# Substitutions in a minibinder against dihydrofolate reductase

The target was dihydrofolate reductase.

Target sequence: MSLNLVWAQTPAGVIGADGRIPWHVPEDQARFRRLTTGHAVVMGRATWQSLPPRVRPLPGRRNVVLSRDPAFTAPGAEVARSFADALALVGDDETWVIGGRAVLDAALPVADRAEVTLVDLDVPGDTDAPRLDPGEWREQDPDDTTGRWQTSGGVRFRYRTWVRR

Starting minibinder: DSPFAEQFKNATPEQKINFIFEHLYLLFQSSRGNVSDEEFLKELLKEFPSYSEEELRELIREFREMMREFYEKNGMIPLYFQ

Every structure and outcome here came from a computed prediction of the complex, and none was measured.

## 1. Binder positions 43 and 82

We begin with glutamate 43 to valine and glutamine 82 to threonine. Glu43 had rested against the target's Pro26, while the terminal Gln82 hydrogen-bonded to its Gly19, Thr47 and Gly100.

The variant ranked worse than the starting design. Val43 found no lasting partner, Thr82 only grazed the target, and the binder's Glu47 lost its salt bridge to target Arg33. Shorter side chains may have lacked the reach, though neither could be blamed individually.

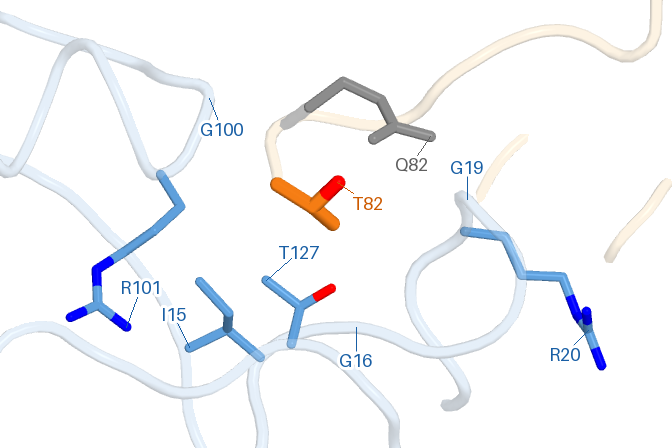
Glutamine 82 to threonine, with the old side chain gray, the new one orange, and target residues including Gly19 and Gly100 blue. Dashes in these pictures mark polar contacts in a single prediction; the discussion ignores those that don't recur across predictions.

## 2. Binder positions 4 and 70

Next came phenylalanine 4 to tyrosine and phenylalanine 70 to glutamate. Phe4 had covered the target's Arg33, Arg34 and Thr37, and Phe70 its Leu51, Pro52 and Pro53.

Predicted affinity was lower. The binder shifted, leaving Tyr4 only target Arg33 and Glu70 only target Pro53. A carboxylate was probably a poor match for that nonpolar leucine and proline patch.

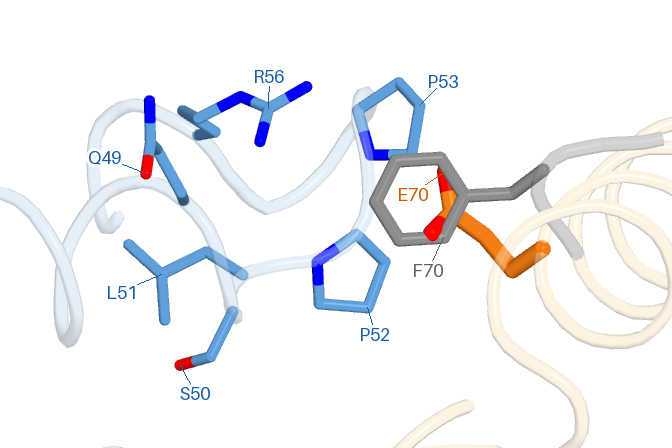
Phenylalanine 70 to glutamate beside the target's Leu51, Pro52 and Pro53.

## 3. Binder positions 26 and 79

Here the substitutions were leucine 26 to threonine and leucine 79 to aspartate. Leu26 had touched the target's Gln29 and hydrogen-bonded to it through the backbone. Leu79 had lain against target Gly19 and Arg20, with a backbone bond to Ser50.

The modelled interaction got weaker. Thr26 still touched Gln29 but lost the bond, and Asp79 held no consistent contact. Even with a target arginine nearby, negative charge apparently could not make up for the lost leucines.

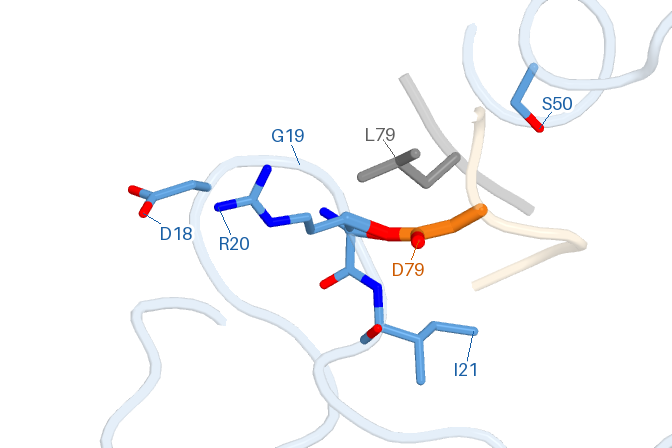
Leucine 79 to aspartate near the target's Gly19, Arg20 and Ser50.

## 4. Binder positions 4 and 22

Now consider phenylalanine 4 to tyrosine with glutamate 22 to tyrosine. Phe4 had met the target's Arg33, Arg34 and Thr37. Glu22, in the second helix, had lain against target Arg33, Val55, Leu58 and Pro59 and formed a salt bridge with Arg61.

This variant scored about level with the incumbent, which stayed. In a shifted pose, Tyr4 kept only Arg33, and Tyr22 kept Val55, Leu58 and Pro59. The binder's Asn18 gained hydrogen bonds to the target backbone, perhaps offsetting the missing salt bridge.

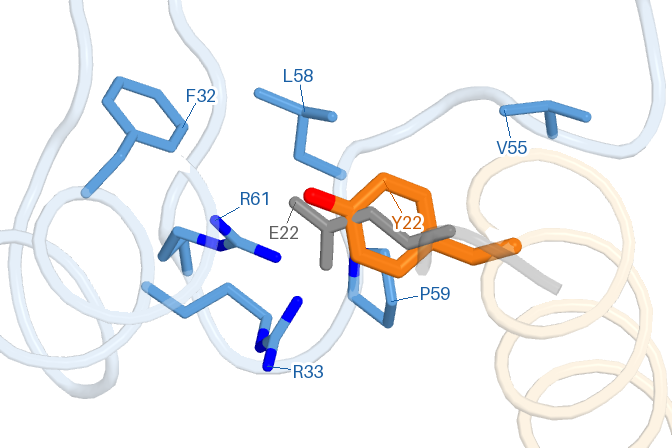
Glutamate 22 to tyrosine among the target's Val55, Leu58, Pro59 and Arg61.

## 5. Binder positions 22 and 25

This variant paired glutamate 22 to methionine with tyrosine 25 to phenylalanine. Glu22 had bridged to the target's Arg61, while Tyr25 had touched its Pro52 and Val55 and hydrogen-bonded to its Ser50 backbone.

By the model, it was far less likely to bind. No reliable pose emerged, so there were no new contacts to read. Methionine may have offered neither glutamate's charge nor tyrosine's compensations at position 22.

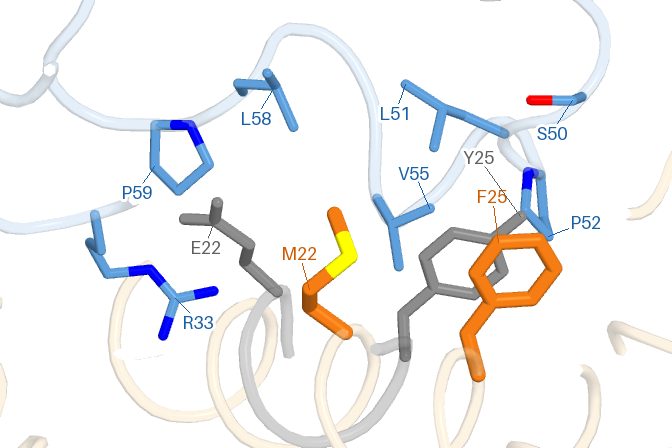
Glutamate 22 to methionine and tyrosine 25 to phenylalanine near the target's Ser50, Pro52, Val55 and Leu58.

## 6. Binder positions 19 and 81

We turn to phenylalanine 19 to lysine and phenylalanine 81 to tryptophan. Phe19 had sat on the target's Thr37, Pro59 and Gly60, and Phe81 against its Ile21, Phe32 and Ile98.

Predicted affinity was much lower, and the binder could not be placed with confidence. Lysine may have been repelled by nearby target arginines, or tryptophan may have crowded a hydrophobic pocket.

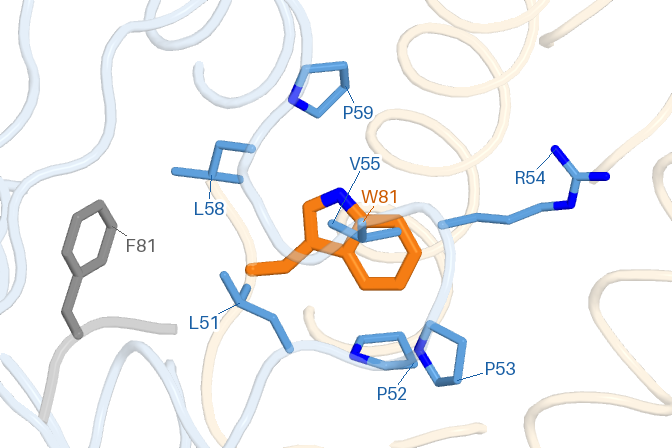
Phenylalanine 81 to tryptophan, overlaid on the incumbent's pose, with target residues including Leu51, Val55 and Leu58.

## 7. Binder positions 30 and 47

The next pair was serine 30 to asparagine and glutamate 47 to leucine. Ser30 had hydrogen-bonded to the target's His24 and Gln29, and Glu47 had formed salt bridges with its Arg33 and Arg34.

The variant scored below the incumbent. The binder moved, Asn30 merely brushed target Pro26, and Leu47 made no stable contact. Both sets of polar anchors were gone, which plausibly explained the drop.

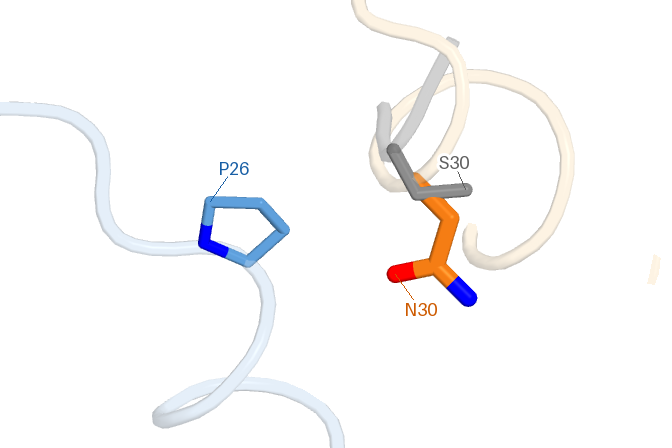
Serine 30 to asparagine beside the target's Pro26, with the old binder overlaid on the new pose.

## 8. Binder positions 22 and 70

Then came glutamate 22 to arginine and phenylalanine 70 to asparagine. Glu22 had paired with the target's Arg61, and Phe70 had covered its Leu51, Pro52 and Pro53.

The variant ranked far worse and yielded no dependable pose. Arg22 would presumably have faced like charges at target Arg33 and Arg61, while Asn70 offered little nonpolar surface. Either could have contributed.

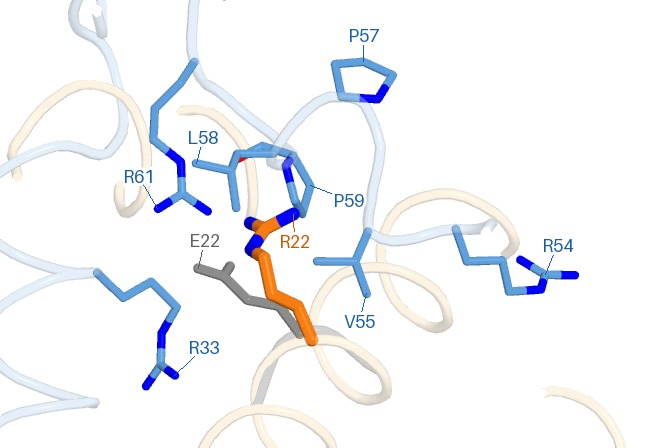
Glutamate 22 to arginine, overlaid on the incumbent's pose, near the target's Arg33 and Arg61.

## 9. Binder positions 2 and 78

Two loop residues changed here: serine 2 to glutamine and proline 78 to asparagine. Ser2 had no regular partner, and Pro78 had only skimmed the target's Ser50.

Predicted affinity was essentially unchanged, and the incumbent remained. Gln2 stayed free and Asn78 skimmed the same serine, suggesting that little depended on either side chain.

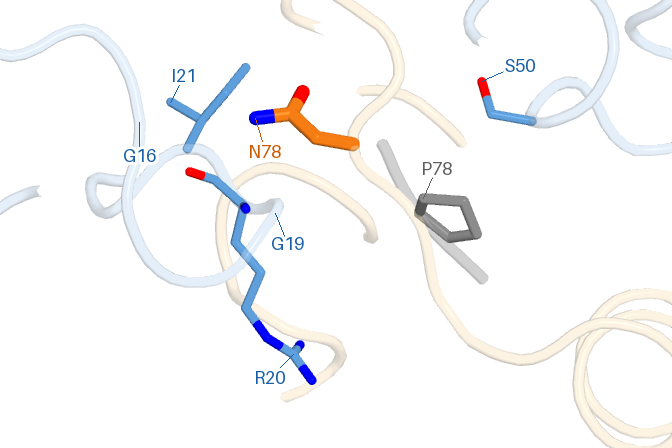
Proline 78 to asparagine near the target's Gly19 and Ser50.

## 10. Binder positions 32 and 82

Take next arginine 32 to lysine and glutamine 82 to lysine. Arg32 had leaned on the target's Arg20 despite their like charges, and Gln82 had hydrogen-bonded to its Gly19, Thr47 and Gly100.

The modelled interaction held about steady, so neither was kept. Lys32 still touched Arg20, while Lys82 just grazed target Ile98. The terminal hydrogen bonds therefore seemed dispensable, which cast doubt on their importance in the first variant.

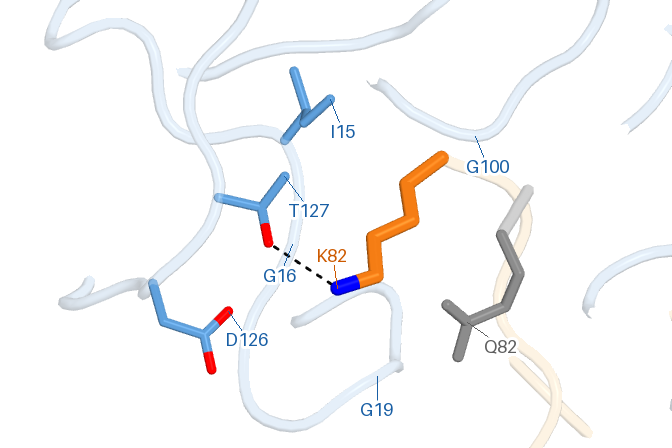
Glutamine 82 to lysine near the target's Gly19 and Gly100, with the old binder overlaid on the new pose.

## 11. Binder positions 3 and 25

This time we have proline 3 to glutamine and tyrosine 25 to phenylalanine. Pro3 had lightly touched the target's Thr37. Tyr25 had met its Pro52 and Val55 and bonded to its Ser50 backbone.

Predicted affinity was higher, and this variant became the incumbent. Gln3 reached target Gly38, while Phe25 gave up the hydrogen bond and added target Leu51. A plain ring may have suited that nonpolar patch, although Gln3 could share the credit. The result also pointed to Met22 as the likelier problem in the fifth variant.

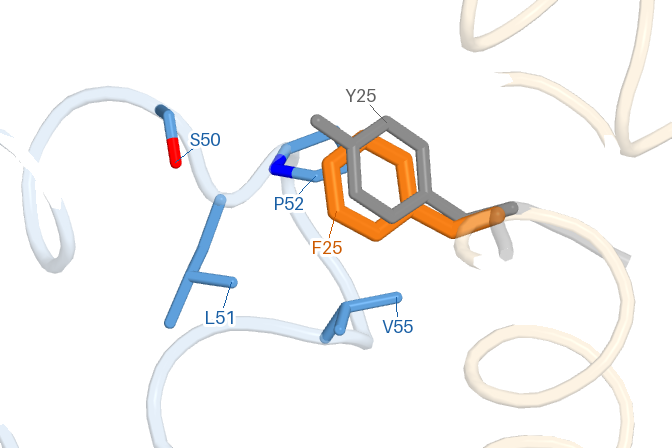
Tyrosine 25 to phenylalanine beside the target's Ser50, Leu51, Pro52 and Val55.

## 12. Binder positions 1 and 2

At the amino terminus, the substitutions were aspartate 1 to methionine and serine 2 to threonine. Asp1 had no persistent contact, and Ser2 had grazed the target's Arg34.

The variant ranked about the same and was set aside. Met1 and Thr2 behaved like their predecessors, probably because this end lay at the interface's fringe.

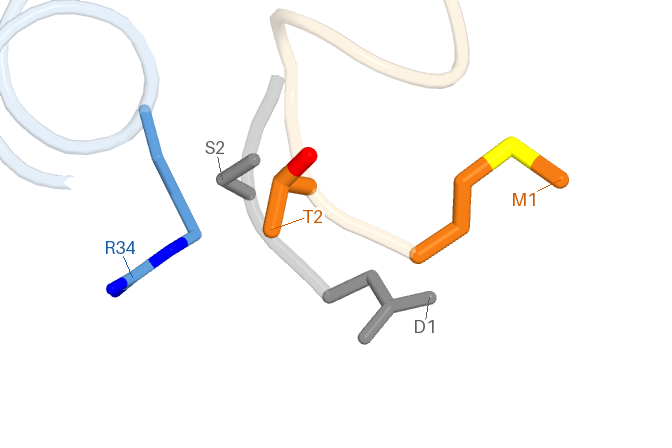
Aspartate 1 to methionine and serine 2 to threonine near the target's Arg34.

## 13. Binder positions 15 and 27

In the second helix came glutamine 15 to threonine and leucine 27 to phenylalanine. Gln15 had made no lasting contact, whereas Leu27 had rested on the target's His24 and Pro26.

The modelled interaction got stronger, and both substitutions were carried forward. Thr15 remained uninvolved. Phe27 kept both partners and added a backbone hydrogen bond to target Gln29, though the binder's Glu39 lost its bond to His24. An aromatic face may have fitted the histidine and proline rings better, but it was not tested alone.

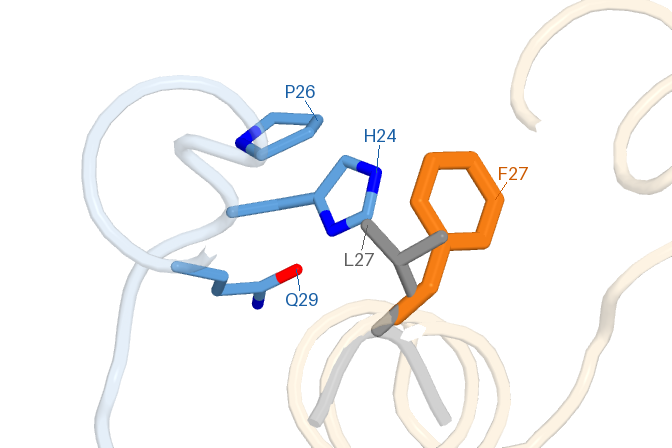
Leucine 27 to phenylalanine against the target's His24, Pro26 and Gln29.

## 14. Binder positions 23 and 27

Now we come to histidine 23 to glutamine and phenylalanine 27 to leucine. His23 had touched the target's Gln29 and Ala30 and hydrogen-bonded to its Arg33. Phe27 had covered target His24 and Pro26, with a backbone bond to Gln29.

By the model, this variant was less likely to bind. Gln23 retained only the Arg33 bond, and Leu27 lost the Gln29 bond. The two rings had probably helped seat the helix.

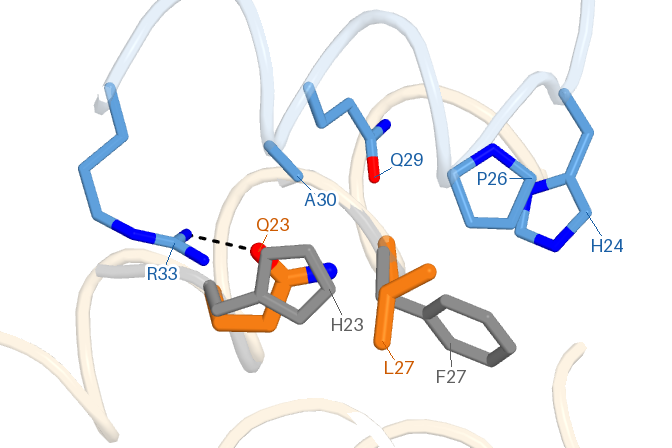
Histidine 23 to glutamine and phenylalanine 27 to leucine near the target's His24, Pro26, Gln29, Ala30 and Arg33.

## 15. Binder positions 27 and 47

Phenylalanine 27 to leucine was then combined with glutamate 47 to aspartate. Phe27 had engaged the target's His24, Pro26 and Gln29, and Glu47 had bridged to its Arg33.

The variant scored far below the incumbent. Leu27 again lost the Gln29 bond, Asp47 scarcely reached Arg33, and the binder's Phe19, His23 and Ser30 each shed a contact. Aspartate kept the charge but seemed too short, perhaps compounding the loss of the ring.

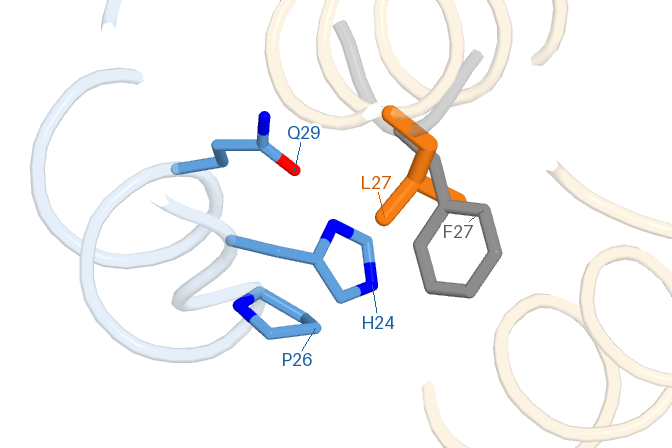
Phenylalanine 27 to leucine beside the target's His24, Pro26 and Gln29.

## 16. Binder positions 2 and 17

Next were serine 2 to aspartate and isoleucine 17 to valine. Ser2 had no steady partner, and Ile17 had lain against the target's Arg54.

The predicted chance of binding hardly moved, and the incumbent stood. Asp2 stayed free and Val17 still reached Arg54, so the smaller side chain apparently sufficed.

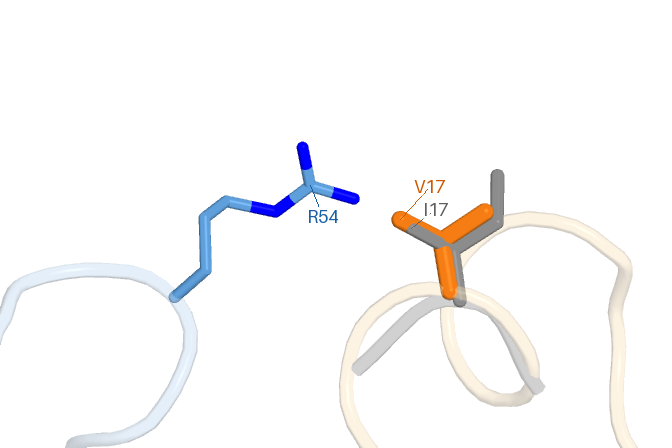
Isoleucine 17 to valine beside the target's Arg54.

## 17. Binder positions 30 and 48

Here we have serine 30 to phenylalanine and phenylalanine 48 to tryptophan. Ser30 had hydrogen-bonded to the target's His24 and Gln29, and Phe48 had brushed its Arg33.

Predicted affinity was lower. Phe30 spread across target Pro22, Trp23 and His24, and Trp48 settled on Arg33. However, the serine's bonds vanished, as did the backbone bonds from binder Leu26 and Phe27 to target Gln29. Added bulk apparently did not repay that lost network.

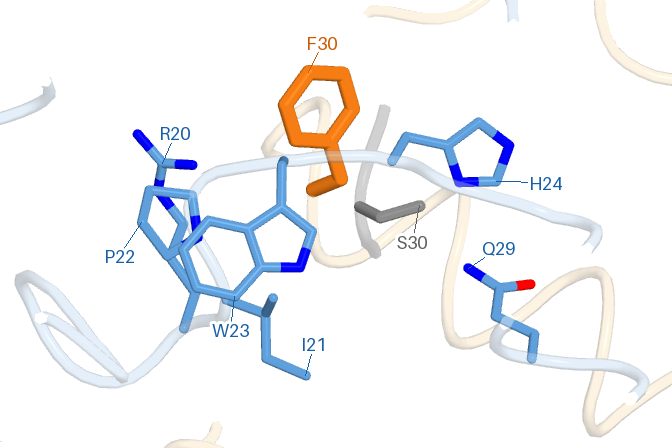
Serine 30 to phenylalanine near the target's Pro22, Trp23, His24 and Gln29.

## 18. Binder positions 14 and 22

This variant combined glutamate 14 to lysine with glutamate 22 to arginine. Glu14 had only just touched the target's Arg54, while Glu22 had bridged to its Arg61 and contacted its Arg33, Val55 and Leu58.

The modelled interaction got far weaker, with no trustworthy pose. Both substitutions put positive charge near target arginines, making repulsion a likely cause.

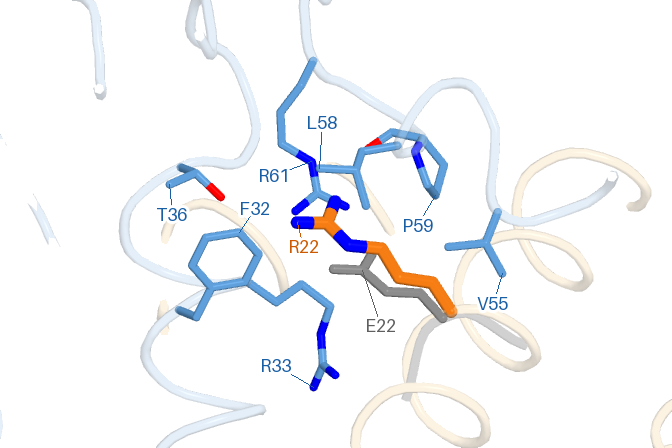
Glutamate 22 to arginine, overlaid on the incumbent's pose, near the target's Arg33, Val55, Leu58 and Arg61.

## What the target wanted

The best design came from the thirteenth variant and carried proline 3 to glutamine, glutamine 15 to threonine, tyrosine 25 to phenylalanine and leucine 27 to phenylalanine. It ranked far better than the start, with a confidently predicted interface.

Final sequence: DSQFAEQFKNATPETKINFIFEHLFLFFQSSRGNVSDEEFLKELLKEFPSYSEEELRELIREFREMMREFYEKNGMIPLYFQ

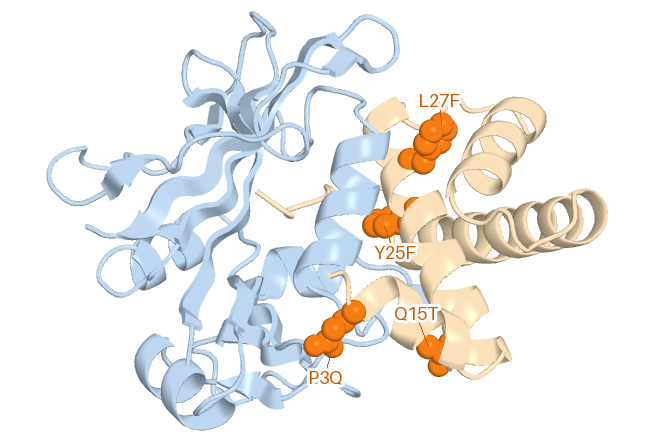
The final complex, with the target pale blue, the binder pale orange and side chains differing from the start as orange spheres.

Because substitutions came in pairs, these lessons remained inferences. The predictions favored phenylalanine at binder position 25 against the target's Pro52 and Val55, at 27 against its His24 and Pro26, and at 70 against its Leu51 to Pro53. They also favored keeping the binder's Phe19, His23, Leu26, Leu79 and Phe81.

Among the binder's polar residues, they favored a small hydrogen-bonding serine at 30, facing the target's His24 and Gln29, and a glutamate at 47 long enough to reach its Arg33. Glutamate at 22 suited target Arg61, although tyrosine was tolerated in one pairing. The binder's first two positions and position 78 seemed permissive.

By the model, the things to avoid were new positive charge facing the target's arginine-rich surface, polar replacements on its nonpolar patches, and bulk that displaced the hydrogen bonds around its Gln29.